# Designing a minibinder for a HicB-like antitoxin

The target is a HicB-like antitoxin of toxin-antitoxin system domain-containing protein from Desulfovibrionaceae.

Target sequence: MHYPIIIIADKARGGATIVAPDLPGLVTEGDSMEEALHNLQEAVELYLEDADHAPAPSSLDAIMNHEDVTVHGGVVAFADLDLSFLDRRPQKVTVSLPTGLLKHVDAAARKKGMTRSGFLAWSADLAMRQRRLY

Starting binder: DKERRRRLRRIYQKLGKEAAKELEDIADEKDKFSPKELKDQVEDAAERYAKAWEEYLKEHGDDDDEEENERLLFMPDYRLNMFDKALEEVEAAQ

Predicted complex (target, then binder):
């Protein structure tokens, strides 16, 4: 989905600061344009992790008078943001787990006041946020 | 250190998100307060979140890279975008 962003280039270092006006308070940076854009996607995911919906993108005209454009020399561009993480619709799936592991999962879920599915989803999300590869 | 930079960015984003939510709460209750009270609430929030970032950066920034620390402190942040807009809306409502 395309959102207007404001890019403030650091020509001396080759980096950039990026402001996303449709997500108030979202500002990110990187030591290159490529890094700044990658960090923007990560920042959006963190910003919207508890949201039900993303805001509608503003028009170009709505952003052209933004202070980061007129005062700080920012340039308006469009970012294609991956919002697929907002689709939280449950799907029924069948999985096979070792019996002993499943007993531990069920015990841990009860201790936290969660369903089996809730605990598994929470655990998977936690593991992916740690960026560990097995 | 890329991991330190990543932690700094995450905290920066968290503070910005919290500030935006506080400004939304202030706007939701604007009819319950005078324009002066609303302006004070916005200014207090701006100061609080700017201080929180400044303190975090001082404590967790790269002591050997003062140029980077100063750049991170003074680059356009959530204070310039959303606090300025919030103050304009409060003043326009008067």
């Amino acid at each position: 989905m395309h959102y207007p962003i404001i890019i403030i280039a650091d020509k001396a270092r080759g980096g950039a600061t990026i402001v996303a006006p449709d997500l108030p308070g979202l500002v990110t940076e990187g030591d290159s344009m490529e890094e700044a854009l990658h960090n923007l996607q990560e920042a959006v995911e963190l910003y919207l992790e508890d949201a039900d919906h993303a805001p509608a993108p503003s028009s170009l005209d709505a952003i052209m008078n933004h202070e980061d454009v007129t005062v700080h020399g920012g340039v308006v561009a469009f970012a294609d943001l991956d919002l697929s993480f907002l689709d939280r619709r449950p799907q029924k799936v069948t999985v096979s787990l070792p019996t002993g592991l499943l007993k531990h999962v069920d015990a841990a879920a009860r201790k936290k006041g969660m369903t089996r599915s809730g605990f598994l989803a929470w655990s998977a999300d936690l593991a992916m946020r740690q960026r560990r590869l097995y | 250190d890329k991991e330190r930079r990543r932690r700094l960015r995450r905290i920066y984003q968290k503070l910005g998100k919290e500030a935006a939510k506080e400004l939304e709460d202030i706007a939701d209750e604007k009819d319950k307060f005078s324009p002066k009270e609303l302006k004070d609430q916005v200014e207090d929030a701006a100061e609080r979140y700017a201080k929180a970032w400044e303190e975090y950066l001082k404590e967790h920034g790269d002591d050997d890279d003062e140029e980077e620390n100063e750049r991170l402190l003074f680059m356009p942040d959530y204070r310039l975008n959303m606090f300025d807009k919030a103050l304009e809306e409060v003043e326009a409502a008067q």

All structures here are computer models, and all binding outcomes are predicted from them rather than measured.

## Step 1

How does the binder fare with tyrosine in place of both Gln13 and Asn81?

Gln13, on helix 1, hydrogen-bonds to the backbone of target Val27 and touches Ala43. Asn81, on helix 3, meets target His66 and hydrogen-bonds to Asp68. The pair is predicted to be severely damaging, and the starting design stays. No reliable bound arrangement emerges, perhaps because one or both rings are too bulky.

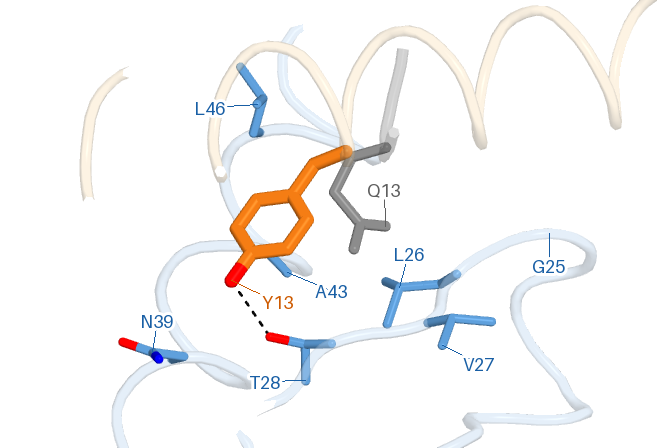
Tyrosine (orange) in place of binder Gln13 (gray), with target residues including Val27, Ala43 and Leu46 in blue. Each close-up shows one of several predicted models, with close polar atoms joined by dashes; the discussion ignores those that don't recur across predictions.

## Step 2

What about lysine in place of binder Gly16 and aspartate in place of Glu68?

Gly16, on helix 1, grazes target Pro24 and Gly25, while Glu68, on helix 3, has no lasting contact. Predicted binding is greatly reduced, and the binder's placement becomes uncertain. Lysine may crowd the target loop, though its effect is not isolated.

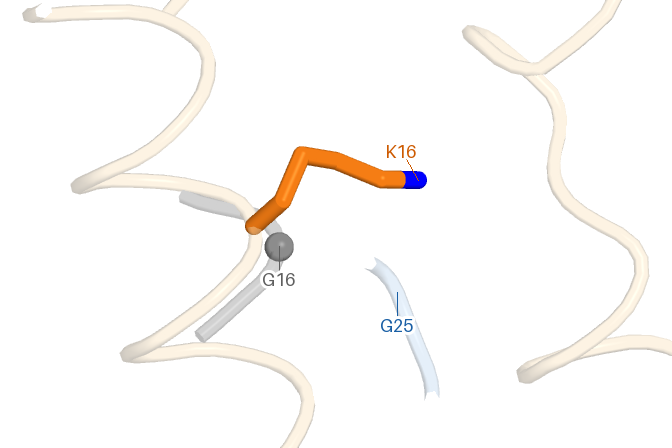
Lysine in place of binder Gly16, with target Gly25.

## Step 3

What does leucine in place of binder Asn81 do?

Asn81 lies against target His66 and hydrogen-bonds to Asp68. The replacement is computed to be unfavorable, with no dependable complex. Leucine is similar in size but its side chain cannot hydrogen-bond, which suggests that the polar link matters.

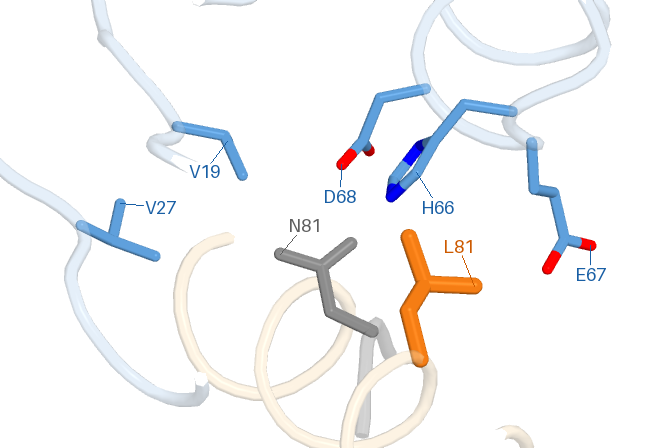
Leucine in place of binder Asn81, with target His66, Glu67 and Asp68.

## Step 4

How does leucine in place of binder Lys17 compare?

From helix 1, Lys17 rests on target Tyr47, hydrogen-bonds to its backbone and forms a salt bridge with Asp50. The variant underperforms the starting design in silico. Its position on the target is unresolved, plausibly because leucine can supply neither polar interaction.

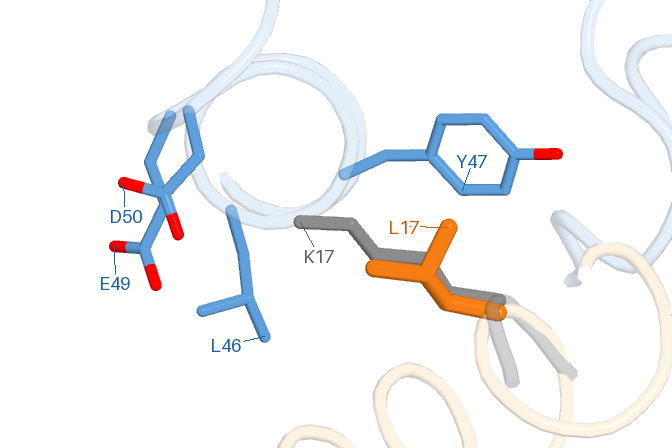
Leucine in place of binder Lys17, with target Tyr47 and Asp50.

## Step 5

What happens with histidine in place of binder Arg9 and tyrosine in place of Met75?

Arg9, on helix 1, hydrogen-bonds to target Asn39, and Met75, on helix 3, leans on target Glu29. Predicted binding is sharply reduced, and no convincing complex forms. Histidine may lack arginine's reach, or the rigid tyrosine may not fit where flexible methionine does.

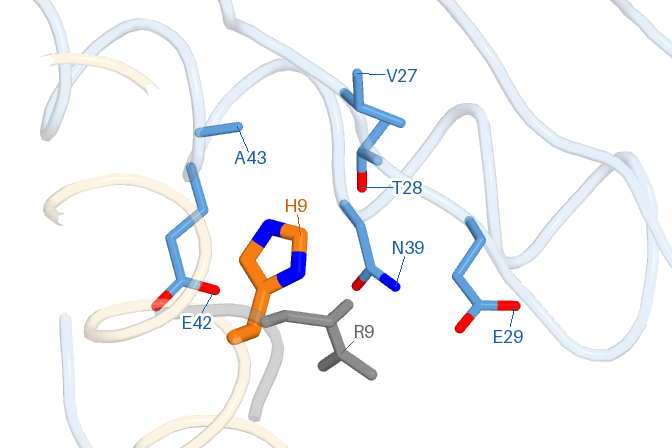
Histidine in place of binder Arg9, with target Glu29 and Asn39.

## Step 6

What follows from isoleucine in place of binder Arg10 and histidine in place of Gly16?

On helix 1, Arg10 pairs with target Glu42 and touches Leu46, while Gly16 skims target Pro24 and Gly25. The combination is computed to be highly unfavorable. The model cannot place it reliably, and either a lost salt bridge or crowding at the loop could be responsible.

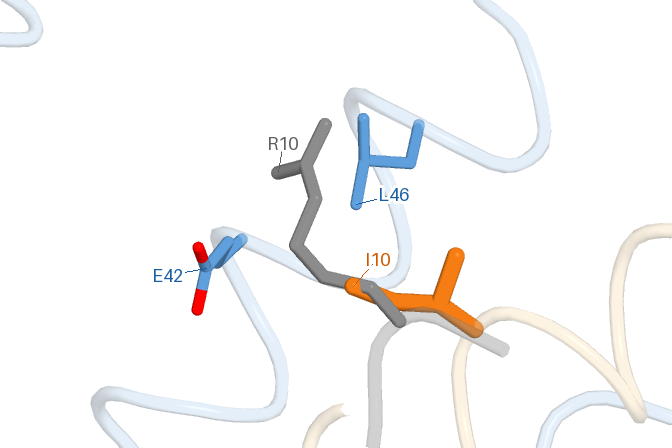
Isoleucine in place of binder Arg10, with target Glu42 and Leu46.

## Step 7

How does the binder respond to aspartate in place of Gln13 and leucine in place of Asp77?

Gln13 contacts target Val27 and Ala43, whereas Asp77, on helix 3, has no regular target partner. The pair is predicted to be very damaging, leaving no trustworthy arrangement. Burying a charge beside those nonpolar residues is a likely cost, although the leucine may contribute.

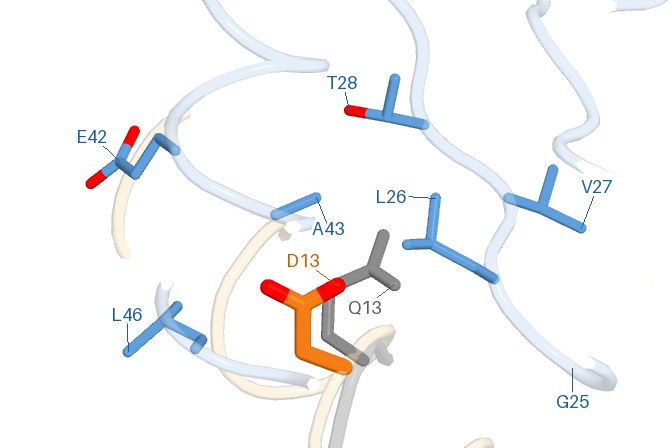
Aspartate in place of binder Gln13, overlaid on the earlier design's pose, with target Val27, Ala43 and Leu46.

## Step 8

What does valine in place of binder Gln13 do?

Glutamine touches target Ala43 and hydrogen-bonds to the Val27 backbone. Predicted binding is improved, and this becomes the best design so far. Val13 nestles against target Ala43, Leu46 and Tyr47, and binder Lys14 now reaches Leu46 too. A compact nonpolar side chain apparently suits this hydrophobic patch well enough to outweigh the lost hydrogen bond.

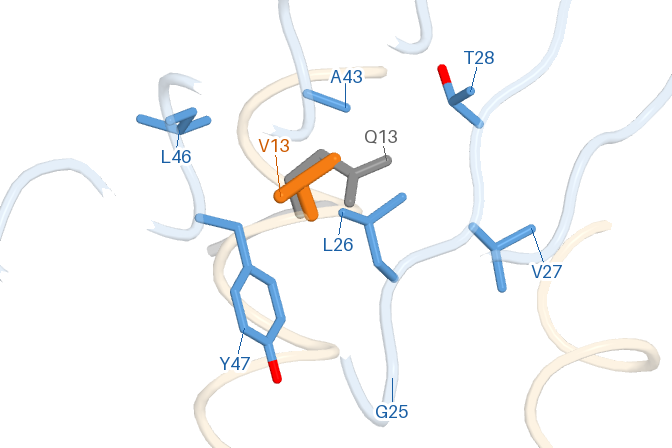
Valine in place of binder Gln13, with target Ala43, Leu46 and Tyr47.

## Step 9

What about leucine in place of binder Arg6 and tryptophan in place of Arg71?

Arg6, on helix 1, forms a salt bridge with target Glu42. Arg71, on helix 3, lies against the similarly charged target Arg13. The variant underperforms the best design so far in silico. Trp71 touches target Arg13 and hydrogen-bonds to Glu29, but Leu6 hardly reaches target Glu42, and binder Arg9 loses its hydrogen bond to target Asn39. These losses may outweigh any relief from repulsion.

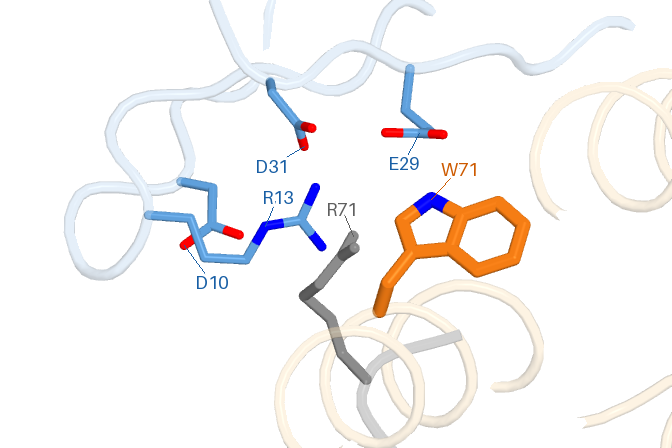
Tryptophan in place of binder Arg71, with target Arg13 and Glu29.

## Step 10

How do phenylalanine in place of binder Leu72 and leucine in place of Tyr78 fare?

Both sit on helix 3, where Leu72 now lacks a steady contact and Tyr78 covers target Ile8, Thr17 and Val27. The pair is predicted to be advantageous and is carried forward. Phe72 meets target Glu29, Leu78 meets target Ile8 and His72, and binder Arg71 turns from target Arg13 to a salt bridge with Asp10. The helix may sit better on the target's strands, but neither replacement can be credited alone.

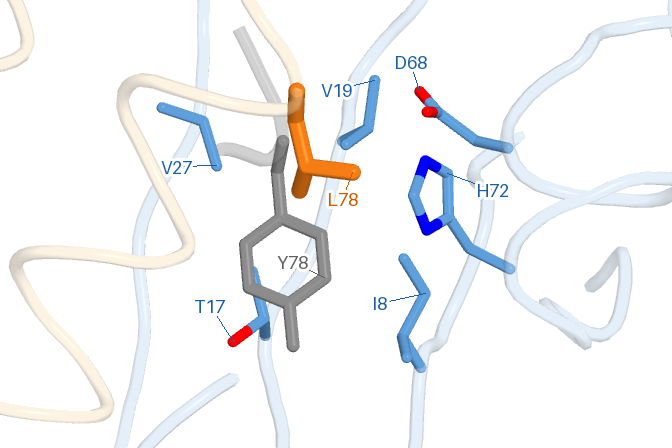
Leucine in place of binder Tyr78, with target Ile8, Val27 and His72.

## Step 11

What happens with aspartate in place of binder Val13 and glutamine in place of binder Glu67?

Val13 sits among target Ala43, Leu46 and Tyr47, and Glu67, on helix 3, touches target Arg13. Predicted binding is greatly reduced, with no well-defined complex. As in step 7, a charge in the hydrophobic patch is the likely cause, though again it comes with a second replacement.

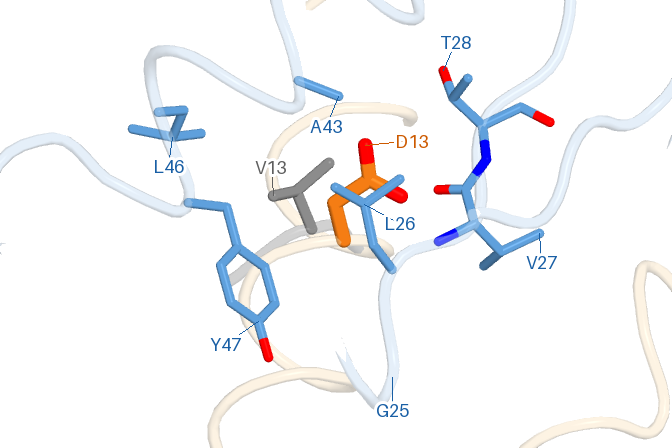
Aspartate in place of binder Val13, overlaid on the earlier design's pose, with target Ala43, Leu46 and Tyr47.

## Step 12

What comes of leucine in place of binder Arg71 and tyrosine in place of Phe74?

Arg71 now forms salt bridges with target Asp10, Glu29 and Asp31 and hydrogen-bonds to the backbones of Gly14 and Gly30. Phe74, also on helix 3, touches target Ile8, Thr17 and His72. The pair is computed to be unfavorable. Leu71 only rests against target Glu29, and Tyr74 holds no stable contact, so either loss could explain the result.

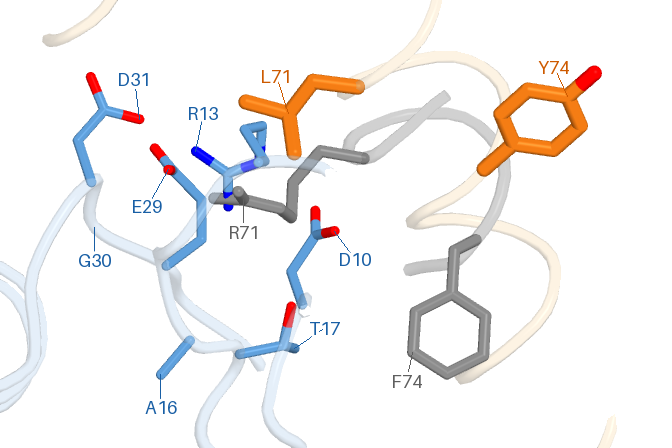
Leucine in place of binder Arg71 and tyrosine in place of Phe74, with target Asp10, Thr17, Glu29 and Asp31.

## Step 13

How does the binder respond to glycine in place of its Glu67 and valine in place of Arg79?

On helix 3, Glu67 touches target Arg13, while Arg79 lies across target Val19, Gly25 and Val27 and pairs with Asp68. The variant outperforms the best design so far in silico and succeeds it. Gly67 only brushes target Arg13 and Val79 touches target Gly25, but binder Leu78 gains target Val19 and Val27. The smaller valine may let Leu78 settle in, although the two replacements are not separated.

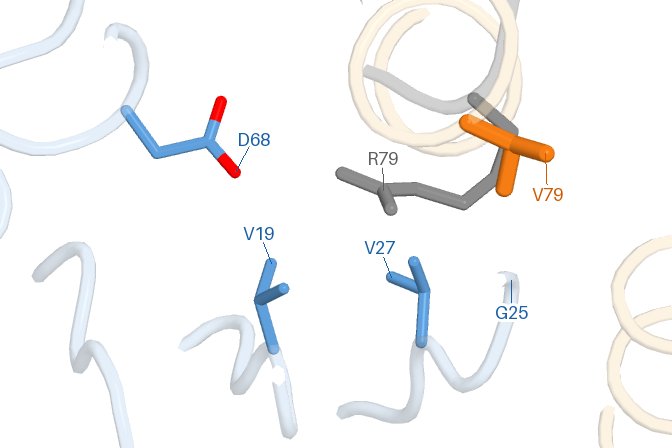
Valine in place of binder Arg79, with target Val19, Gly25, Val27 and Asp68.

## Step 14

What do glutamate in place of binder Lys36 and lysine in place of Glu59 do?

Both positions lie on helix 2, without lasting target contacts. Predicted binding is reduced. Neither new residue engages the target, but binder Arg71 loses its hydrogen bond to target Gly30, and binder Leu78 leaves target Val19, suggesting an indirect effect.

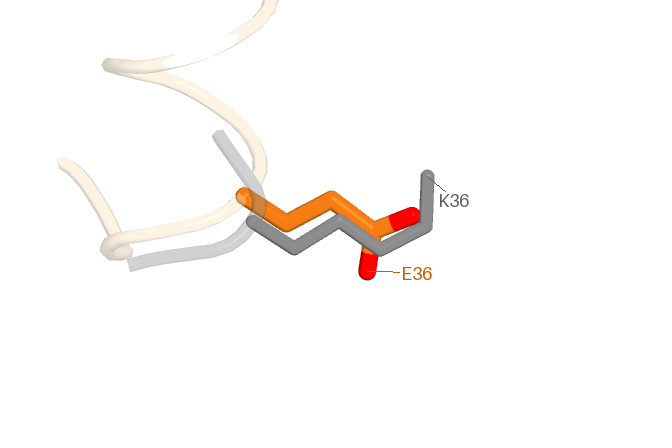
Glutamate in place of binder Lys36, with no target residue near enough to show.

## Step 15

What about glycine in place of binder Leu8 and alanine in place of Lys39?

Neither Leu8, on helix 1, nor Lys39, on helix 2, consistently touches the target. The pair is predicted to be severely damaging. The new residues also stay off the target, and the modest contact shifts elsewhere hardly explain the drop. Glycine may destabilize helix 1, which carries much of the interface.

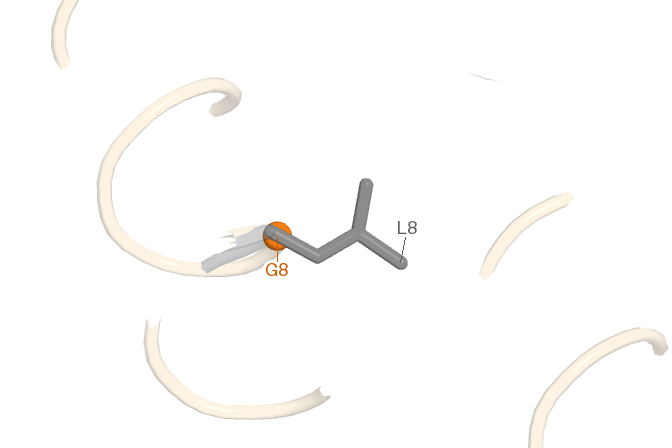
Glycine in place of binder Leu8, with no target residue close enough to draw.

## Step 16

How does alanine in place of binder Asp44 compare?

Asp44 sits on helix 2 with no regular target partner. The replacement is computed to be unfavorable. Alanine has no partner either, and the interface even gains contacts elsewhere, so the contacts leave this outcome unexplained.

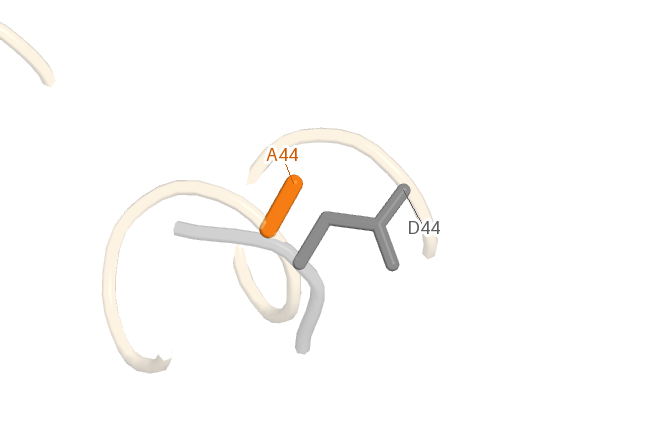
Alanine in place of binder Asp44, with no target residue within drawing range.

## Step 17

What follows from arginine in place of binder Lys85?

Lys85, on helix 3, makes no persistent contact with the target. The variant underperforms in silico. Arg85 just grazes target His66 and Glu67, while binder Arg71 loses its close packing against target Glu29. That shift might matter, but the cause is unclear.

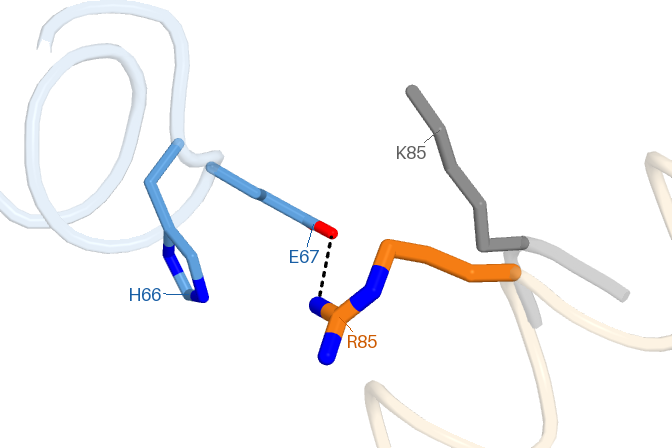
Arginine in place of binder Lys85, with target His66 and Glu67.

## Step 18

What happens with serine in place of binder Arg6 and proline in place of Lys17?

Arg6 pairs with target Glu42, and Lys17 rests on target Tyr47 and hydrogen-bonds to its backbone. Predicted binding is sharply reduced, and no reliable complex remains. Serine cannot form the salt bridge, and proline probably distorts helix 1 as well as removing the hydrogen bond.

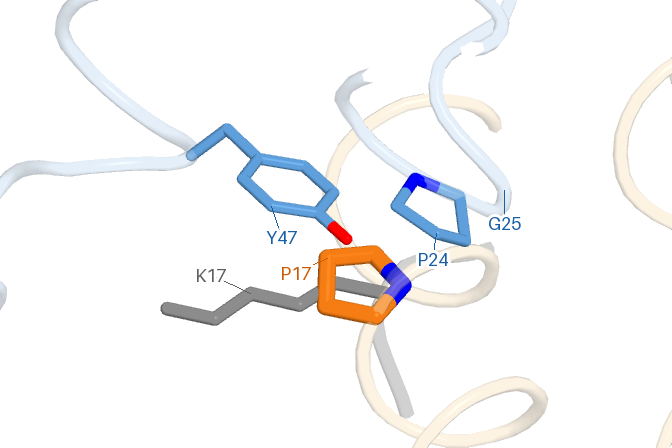
Proline in place of binder Lys17, overlaid on the earlier design's pose, with target Pro24, Gly25 and Tyr47.

## Step 19

What does leucine in place of binder Phe74 do?

Phe74 now lies against target Ile8 and His72. The replacement is predicted to be damaging. Leucine keeps both partners, so the contacts alone give no explanation, though the larger, flat ring may fill the space better.

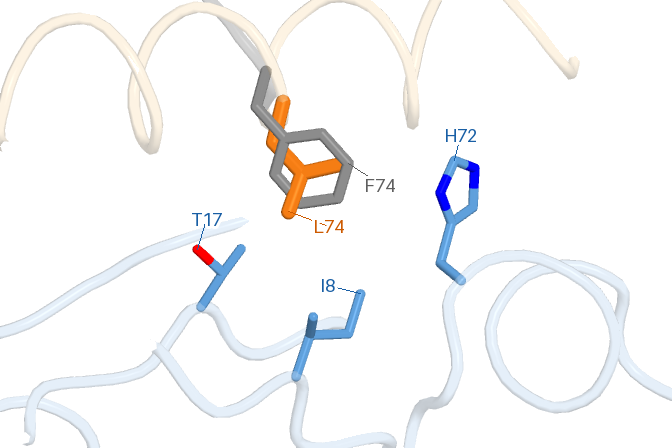
Leucine in place of binder Phe74, with target Ile8, Thr17 and His72.

## Which design is best overall?

The design from step 13 is best, with predicted binding greatly improved over the start. It carries valine in place of Gln13, glycine in place of Glu67, phenylalanine in place of Leu72, leucine in place of Tyr78 and valine in place of Arg79.

Final binder: DKERRRRLRRIYVKLGKEAAKELEDIADEKDKFSPKELKDQVEDAAERYAKAWEEYLKEHGDDDDEGENERFLFMPDLVLNMFDKALEEVEAAQ

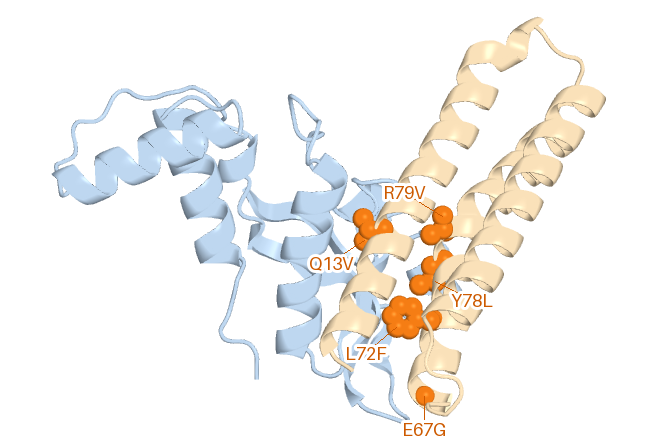
The final complex, with the target pale blue, the binder pale orange and side chains that differ from the start as orange spheres.

## What does this target want from a binder?

On binder helix 1, the predictions favor a compact hydrophobic residue at position 13, facing target Ala43, Leu46 and Tyr47, and lysine at 17 to reach the Tyr47 backbone. Binder Arg5, Arg6 and Arg9 complement the target's acidic Glu29, Asp31 and Glu42.

On helix 3, they favor phenylalanine over leucine at 74, against target Ile8 and His72, and a hydrogen-bonding asparagine at 81 for target Asp68. Paired replacements also support arginine at 71 for target Asp10, Glu29 and Asp31, phenylalanine at 72, and modest nonpolar side chains at 78 and 79 near target Val19, Gly25 and Val27.

The predictions disfavor leucine at binder positions 17 and 81. With less certainty, since the replacements come in pairs, they argue against aspartate or tyrosine at 13, large side chains at 16, removing interface arginines from helix 1, and introducing glycine or proline into it. Even replacements away from the interface can reduce predicted binding.